Student: One glutamate on a helix of the actinomycete ribosome maturation factor RimP has several antibody residues gathered around it. What does the rest of the site look like?

The target is: MADVTRKRILAVLEPVLAEAGYDLEELKVSQAGRRTLVRVLVDRDAGVDLDAIASVSRVLSKALDKSEADDGPFATNSYTLEVSSPGVDRPLTLPRHWRRNVGRLVSVRLSDATVTARIHAADDENVELELSDGTRRVAYGDLGPGRVQLEFSRSASKERQE

The starting antibody Fv is: VH: EVQLVQSGAEVKKPGSSVKVSCKASGGSFKDHVISWVRQAPGQGLEWMGGIIPYFGTANYAQKFQGRVTITADESTSTAYMELSSLRSEDTAVYYCARGDKEPDVLGSWGQGTLVTVSS VL: NFMLTQPHSVSESPGKTVTISCTRSSGSIGDDFIYWYQQRPGSAPTTVIYRDDKRASGVPDRFSGSIDSSSNSASLTISGLKTEDEADYYCQSYDSSFKSSVFGGGTKLTVL

Predicted complex (target, then binder):
């Protein structure tokens, strides 16, 4: 029953996300009483902010609502859709996480200290971190999990002051 | 009941481009997948790509990447498909279709537009 | 992309049963739903079967769809064949790896 419901939901969400320019990173479908909980993790190379989440949520919700009623488990027609992104809440623990976040400011434990640094570059073995006193090349084995930090927009601040 | 009405038949020379329109009426447009499918004479159906007008981005079949551009105008409820660098092999009927219940289930089809490429 | 392979043509007499196959070249036929379309000469296609085995609205119950994991194929079966069933039939699925729709090559059904 869960496999058929998930397959039907996936068939709706995947093409819509592809057409909208997003990757489907994770789909979890579970039951919460009479409701089907649909949790969708989306990402894209340009990043996903709250406005993007709201836009994607609206389109996915409409697509699920349009889905033809069926005699299968989804025919109970009660669901809650939750859309999120890997964003700042997901720790960077794998080389690909670091590579995808080049240019971002991160907080990471390095040896015995937690530092804030900008990711300058990343490859399969090392990450280059921009610290206040220069760029440092660090092997992934010497890194704790990284957490992407919020940044104020310097370009927007300059435009407002001008 | 959505109706999809396409632009009229065209005759083109090799190397030129064609732009086919698909106007939706009697149903919603901007948050549906609008797909383009072609059919060469005596041949099967071939998916070219699609767009969700609300997002304005398009997704293309690998075969057509770089030669096809799919766009939409929400204000006129019209989608467009432009195919460039035309060859004789591009002679086909070009269909637009809208998903009804599921995004890639092509439940509503336009009447088709014959594009003939000949020297 | 994976391919969906259909016989080029099938023929059968009125009242008989015909089966049109749709074989997936890579990955499992069960990974993605199969859809079936009917196209009469000079007309746009219309949906016959969606989600493997569900009939579209207005489609007679003599049309049925099925999946066979052992042959990695889907089938459209038309029983009680009528002359009006003479058409081209296409299967279609979605390829998640390439984020694209894939059609079978089509099958011309002739009713003798």
């Amino acid at each position: 029953m869960a496999d058929v419901t998930r397959k039907r939901i996936l068939a709706v969400l995947e093409p819509v996300l592809a057409e909208a320019g997003y990757d489907l990173e994770e789909l979890k479908v579970s039951q919460a009483g009479r409701r089907t909980l649909v949790r969708v993790l989306v990402d894209r190379d340009a990043g996903v902010d709250l406005d993007a989440i709201a836009s994607v949520s609206r389109v996915l919700s409409k697509a699920l609502d349009k889905s033809e009623a069926d005699d299968g488990p989804f025919a109970t027609n009660s669901y809650t859709l939750e859309v999120s992104s890997p964003g700042v809440d997901r720790p960077l623990t794998l080389p690909r996480h670091w590579r995808r976040n080049v240019g971002r400011l991160v907080s990471v434990r390095l040896s015995d200290a937690t530092v804030t640094a900008r990711i300058h570059a990343a490859d399969d073995e090392n990450v280059e971190l921009e610290l206040s006193d220069g760029t440092r090349r660090v092997a992934y084995g010497d890194l704790g999990p990284g957490r992407v930090q919020l940044e104020f927009s310097r370009s927007a601040s300059k435009e407002r002051q001008e | 009941e959505v109706q999809l009405v396409q632009s009229g038949a065209e005759v083109k020379k090799p190397g030129s481009s064609v732009k086919v329109s698909c106007k939706a009426s009697g149903g919603s447009f901007k948050d549906h997948v609008i797909s383009w499918v072609r059919q060469a004479p005596g041949q099967g159906l071939e998916w070219m790509g699609g767009i969700i007008p609300y997002f304005g981005t398009a997704n293309y079949a690998q075969k057509f990447q770089g030669r096809v551009t799919i766009t939409a105008d929400e204000s006129t409820s019209t989608a467009y498909m432009e195919l460039s660098s035309l060859r004789s092999e591009d002679t086909a009927v070009y269909y637009c279709a809208r998903g009804d219940k599921e995004p890639d289930v092509l439940g509503s089809w336009g009447q088709g537009t014959l594009v003939t490429v000949s020297s | 992309n994976f391919m969906l392979t259909q016989p080029h043509s099938v023929s059968e007499s009125p009242g008989k049963t015909v089966t049109i196959s749709c074989t997936r070249s890579s990955g499992s036929i069960g990974d993605d739903f199969i859809y079936w379309y009917q196209q009469r000469p000079g007309s746009a296609p219309t949906t016959v079967i969606y989600r493997d085995d569900k009939r579209a609205s207005g489609v007679p119950d003599r049309f049925s769809g099925s999946i066979d994991s052992s042959s990695n194929s889907a089938s459209l079966t038309i029983s009680g064949l009528k002359t009006e069933d003479e058409a081209d039939y296409y299967c279609q699925s979605y390829d998640s790896s390439f984020k694209s729709s894939v059609f079978g090559g089509g099958t011309k059904l002739t009713v003798l």

Tutor: That is E19. Numbering runs sequentially along each chain, with HC and LC marking the antibody's heavy and light chains; unprefixed residues are the target's. The helix bearing E19 also presents A11, V12, P15 and V16, with K7, R8 and E14 nearby. A second helix offers S55, V59, R58, K62 and K66. All structures and binding effects here are computed, not measured.

Student: What does LC S101->R in CDR-L3 do?

Tutor: It gives a large predicted gain. The serine has no lasting contact with the target, whereas the arginine forms a salt bridge with E19, and HC N59 gains a hydrogen bond to the same glutamate. A long, positive side chain probably supplies a partner that serine cannot. This variant becomes the template, the best design so far, on which further mutations are made.

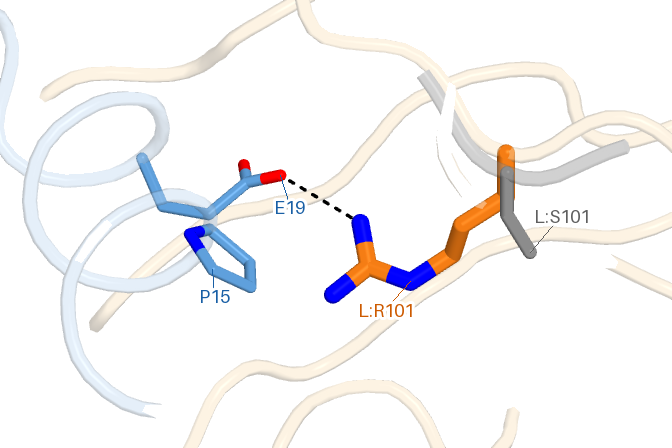
LC S101->R is shown near target P15 and E19, with the old side chain gray, the new one orange and target residues blue. These views use one predicted model apiece and draw its polar contacts as dashes; the text follows the consensus of the predictions, so the two can differ.

Student: And LC Y94->M, in the same loop?

Tutor: Predicted binding is much weaker. Tyrosine lies against E14 and P15, while methionine keeps only P15. The hydrogen bonds from HC T57 and HC N59 to E19 also disappear, and new heavy-chain contacts with V16 and S67 do not compensate. A flat ring may cover this stretch of helix better than a flexible chain. The template keeps tyrosine.

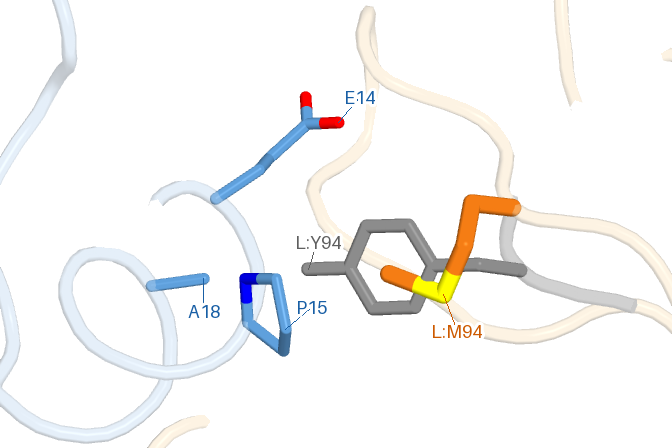
LC Y94->M is shown with target E14, P15 and A18.

Student: How does LC D52->F in CDR-L2 fare?

Tutor: It is far less likely to bind, by the model, and is dropped. The aspartate forms a salt bridge with K7 in the starting design, though it only grazes that lysine in the template. The variant cannot be placed reliably on the target, so any reason is tentative: a bulky, uncharged ring may be a poor neighbor for K7.

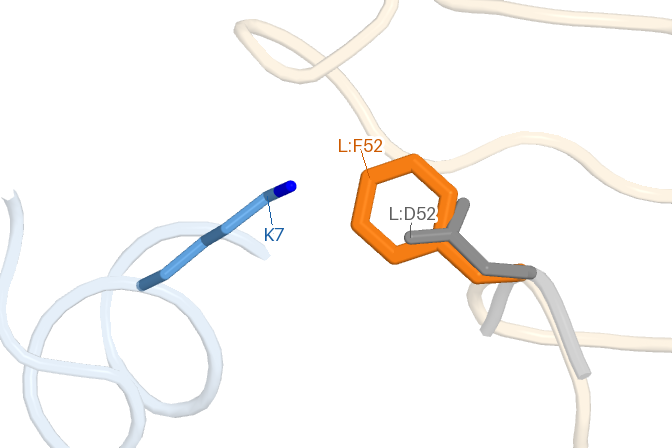
LC D52->F is laid onto the earlier design's pose beside target K7.

Student: What about HC Y54->W in CDR-H2?

Tutor: That is a predicted loss, so tyrosine stays. It rests on S55, R58 and V59 of the second helix, while tryptophan rests on R58 alone. The larger ring system may fit this surface poorly.

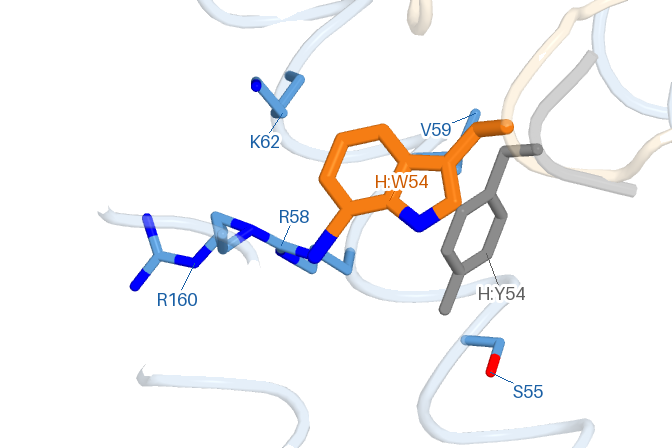
HC Y54->W is shown with target S55, R58, V59 and K62.

Student: What happens with LC D31->N in CDR-L1?

Tutor: Predicted binding is about the same, and the template stands. Both side chains merely brush K7, so the charge seems to matter little. HC D31 loses its salt bridge to K62 without evident cost.

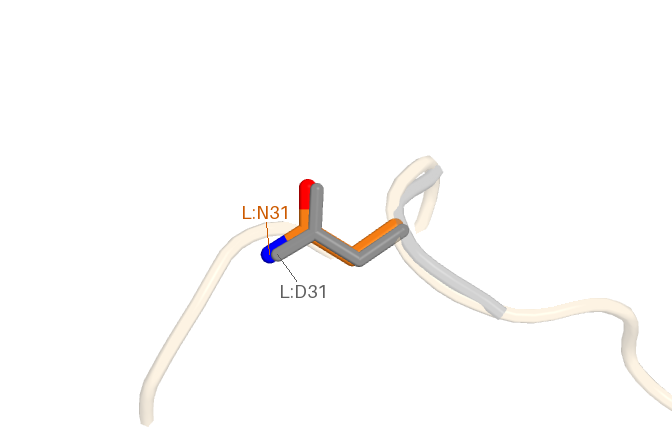
LC D31->N is shown with no target residue close enough to draw.

Student: And HC Y54->T?

Tutor: There is no clear predicted gain or loss, and the template is unchanged. Threonine gives up the tyrosine's packing on S55, R58 and V59 and just skims R58. Lost packing alone therefore cannot explain the tryptophan result, and excess bulk is the likelier cause there.

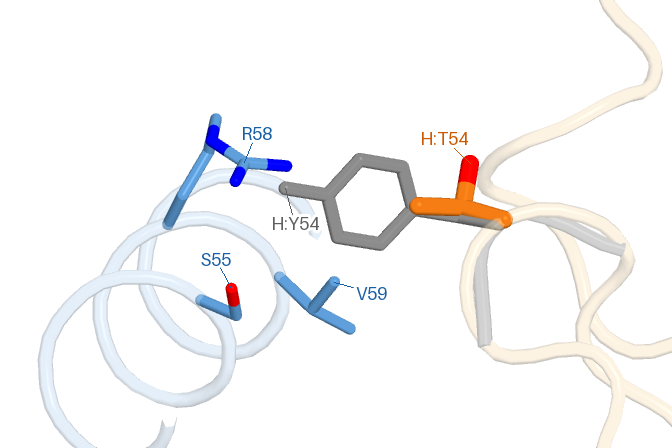
HC Y54->T is shown with target S55, R58 and V59.

Student: What does HC G50->S in CDR-H2 do?

Tutor: The variant is about as likely to bind, by the model. Serine presses against E19, which glycine hardly reaches, and the HC D31 backbone gains a hydrogen bond to K66. However, HC N59 loses its bond to E19 and HC P103 loses its contact with V16. These changes may cancel, and glycine stays.

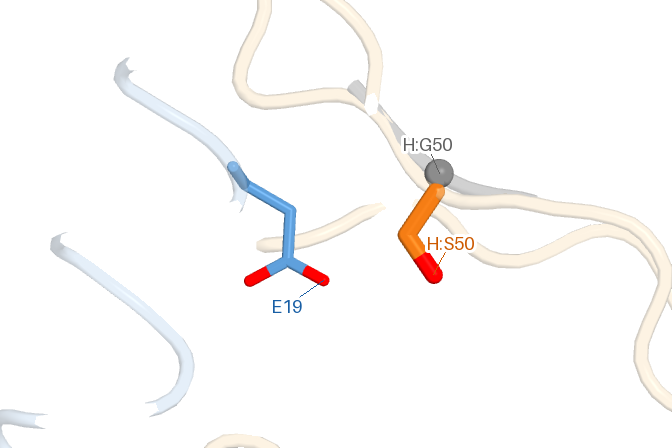
HC G50->S is shown beside target E19.

Student: How about HC K101->E in CDR-H3?

Tutor: It brings a large predicted loss and is not kept. The lysine makes only glancing contact with A63, K66, S67 and A69, and the variant has no trustworthy pose. Those contacts do not explain so large an effect, though acidic D70 and D71 follow that helix and might repel a glutamate.

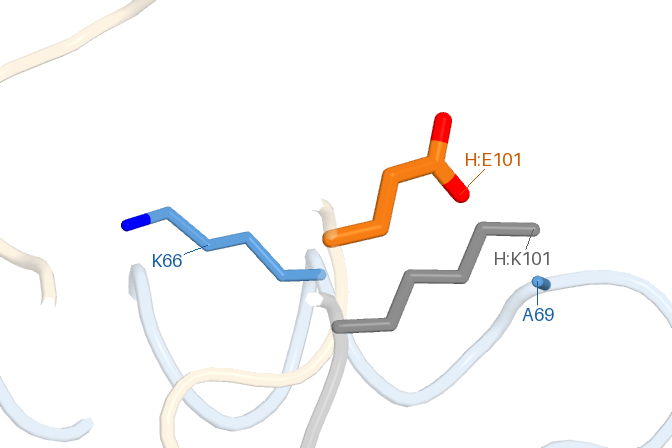
HC K101->E is laid onto the earlier design's pose near target K66 and A69.

Student: What comes of LC R101->H?

Tutor: Predicted binding is weaker. The salt bridge with E19 gives way to a faint touch on P15. HC N59 also loses its bond to E19, and HC P103 its packing on P15 and V16. Histidine is shorter and mostly neutral, so, like serine, it probably cannot pair with the glutamate as arginine does. Arginine remains.

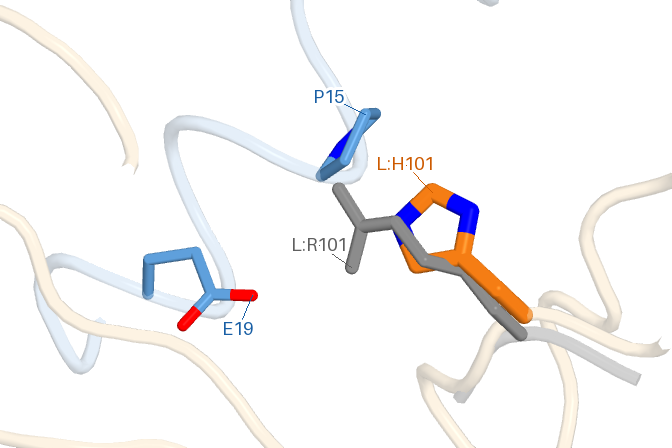
LC R101->H is shown with target P15 and E19.

Student: And HC K101->D?

Tutor: This variant is much less likely to bind, by the model. It has no dependable pose to compare with the lysine's light contacts around K66. Two acids of different length now behave alike, which suggests that reversing the charge is the trouble. The template keeps lysine.

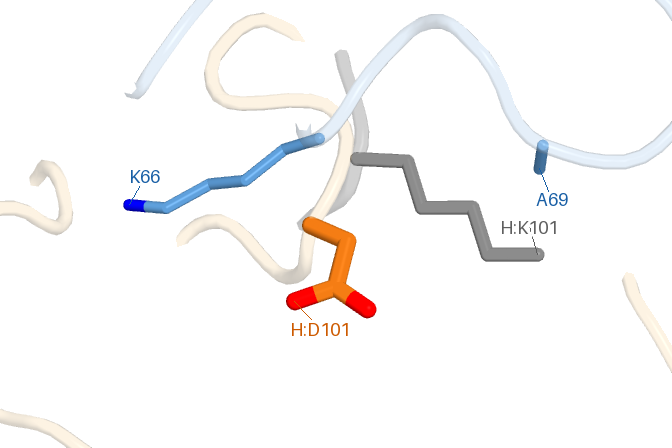
HC K101->D is laid onto the earlier design's pose near target K66 and A69.

Student: What does HC D31->E in CDR-H1 change?

Tutor: Predicted binding holds level. Aspartate forms salt bridges with R58 and K62, while glutamate keeps only the bridge and packing with K62. HC R98 also comes close to the like-charged K66. Either acid appears to suit this basic patch, and the template stays as it is.

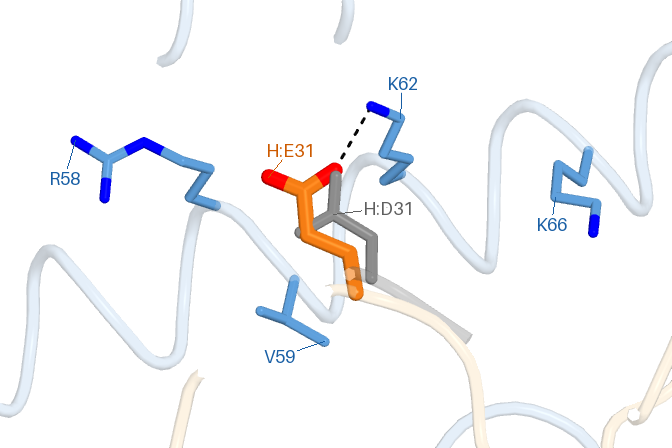
HC D31->E is shown with target R58, V59, K62 and K66.

Student: And HC V33->I, in the same loop?

Tutor: That is a predicted gain. Valine lies against E19 alone, whereas isoleucine, one carbon larger, also reaches P15 and V16. The HC D31 backbone gains a hydrogen bond to K66 as well. Fuller coverage of the helix's nonpolar face is the likely benefit, and this variant becomes the template.

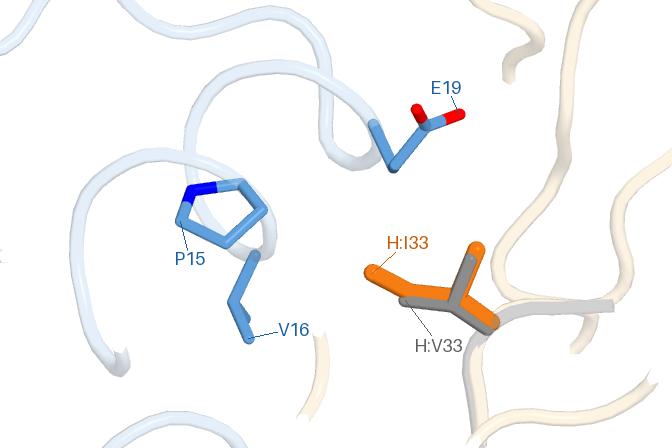
HC V33->I is shown with target P15, V16 and E19.

Student: How does HC D104->S in CDR-H3 fare?

Tutor: Predicted binding is stronger. Aspartate only grazes A11 and P15, while serine forms a hydrogen bond with the A11 backbone. A small, neutral hydroxyl probably sits more easily than a carboxylate beside a helix bearing E14 and E19. The gain comes despite two lost hydrogen bonds, from HC D31 to K66 and from LC K99 to the Y22 backbone. The mutation joins the template.

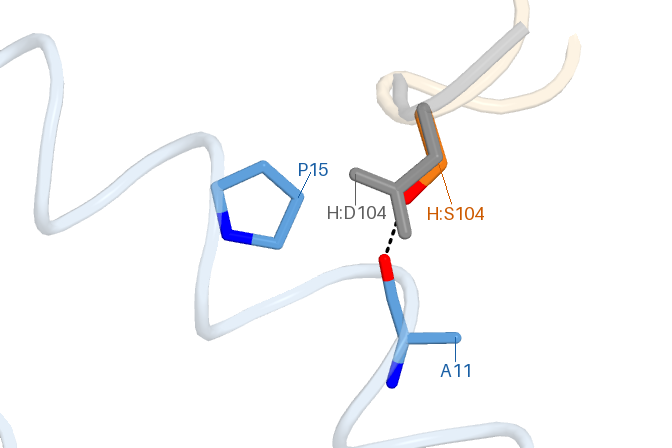
HC D104->S is shown with target A11 and P15.

Student: What about LC D32->S in CDR-L1?

Tutor: It is neither more nor less likely to bind, by the model, and is not carried forward. Aspartate sits near the like-charged E14, and serine just brushes K7. Removing an apparent repulsion need not help, perhaps because water already screens it.

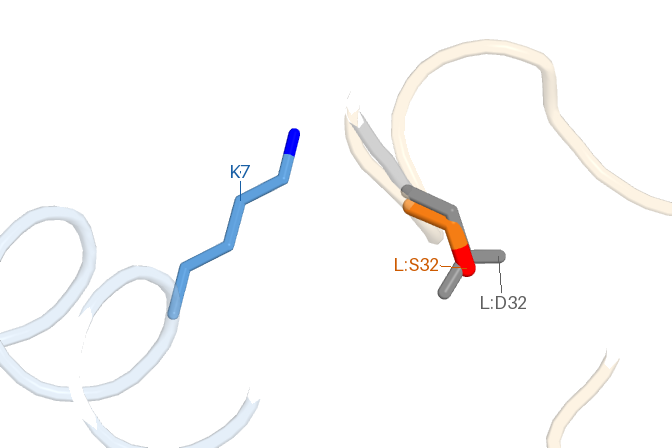
LC D32->S is shown beside target K7.

Student: And HC K30->S in CDR-H1?

Tutor: Predicted binding is essentially unchanged. Lysine lies near the positive R58, while serine has no persistent contact. HC D31 gains a salt bridge and a backbone hydrogen bond with K66, and LC K99 regains its bond to Y22. The contacts look more favorable than the outcome, and the template keeps lysine.

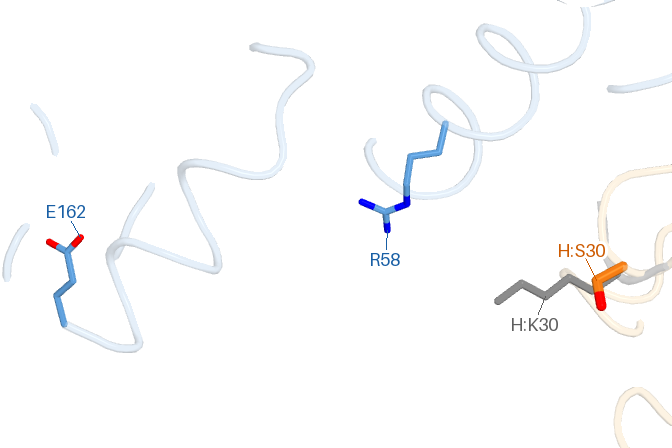
HC K30->S is shown with target R58 and E162.

Student: What does LC D31->R do?

Tutor: No real predicted gain or loss follows, so aspartate stays. It skims K7, and arginine skims both K7 and E14. Negative, neutral and positive side chains all fare alike here, as expected at the edge of an interface.

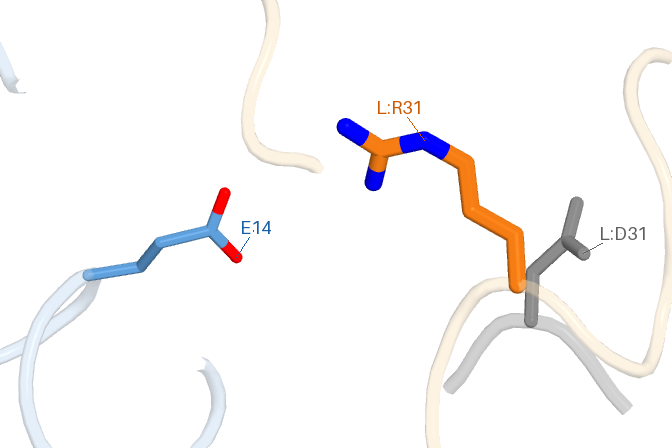
LC D31->R is shown beside target E14.

Student: How about LC Y94->F?

Tutor: Predicted binding is much the same. Phenylalanine lies against E14 and P15 just as tyrosine does, although HC D31 loses its bridge to K62 and HC N59 its bond to E19. Taken with the methionine variant, this suggests that the ring matters and the hydroxyl is dispensable. The template retains tyrosine.

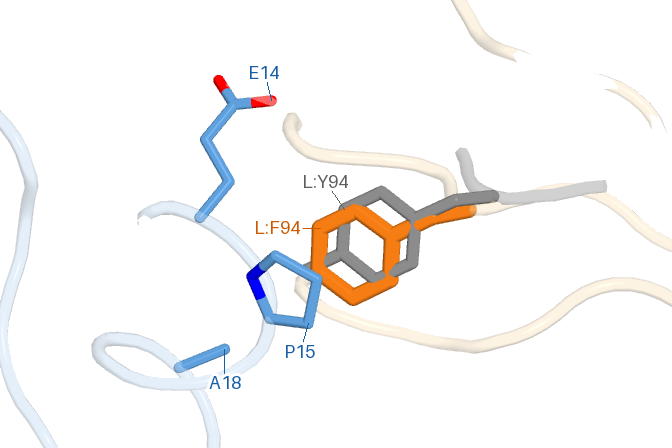
LC Y94->F is shown with target E14, P15 and A18.

Student: Which design comes out best overall?

Tutor: The one carrying LC S101->R / HC V33->I / HC D104->S. Its predicted binding is much stronger than the starting design's, and its modelled interface is moderately confident.

Its sequence is: VH: EVQLVQSGAEVKKPGSSVKVSCKASGGSFKDHIISWVRQAPGQGLEWMGGIIPYFGTANYAQKFQGRVTITADESTSTAYMELSSLRSEDTAVYYCARGDKEPSVLGSWGQGTLVTVSS VL: NFMLTQPHSVSESPGKTVTISCTRSSGSIGDDFIYWYQQRPGSAPTTVIYRDDKRASGVPDRFSGSIDSSSNSASLTISGLKTEDEADYYCQSYDSSFKSRVFGGGTKLTVL

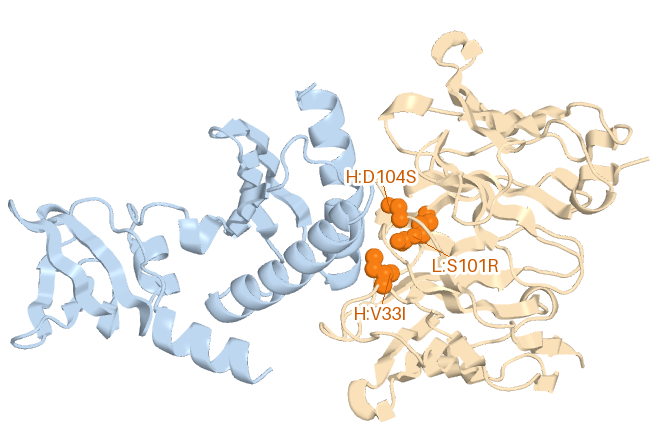
The whole final complex is shown with the target pale blue, the binder pale orange and the side chains that differ from the start as orange spheres.

Student: So what does this target want from a binder?

Tutor: The predictions favor a close fit to the helix bearing E19: arginine at LC 101 to pair with that glutamate, isoleucine at HC 33 to cover P15 and V16, an aromatic ring at LC 94 against E14 and P15, and a small, neutral hydrogen-bond donor at HC 104 for the A11 backbone. They also favor keeping aspartate at LC 52 and lysine at HC 101, which forms a salt bridge with D70 in the final model. HC I52, HC F55, HC P103 and LC F33 supply further modelled packing, though no variant tests them.

The predictions disfavor acids at HC 101, serine or histidine at LC 101, methionine at LC 94, phenylalanine at LC 52 and tryptophan at HC 54. The charge changes at LC 31, LC 32 and HC 30 make little predicted difference.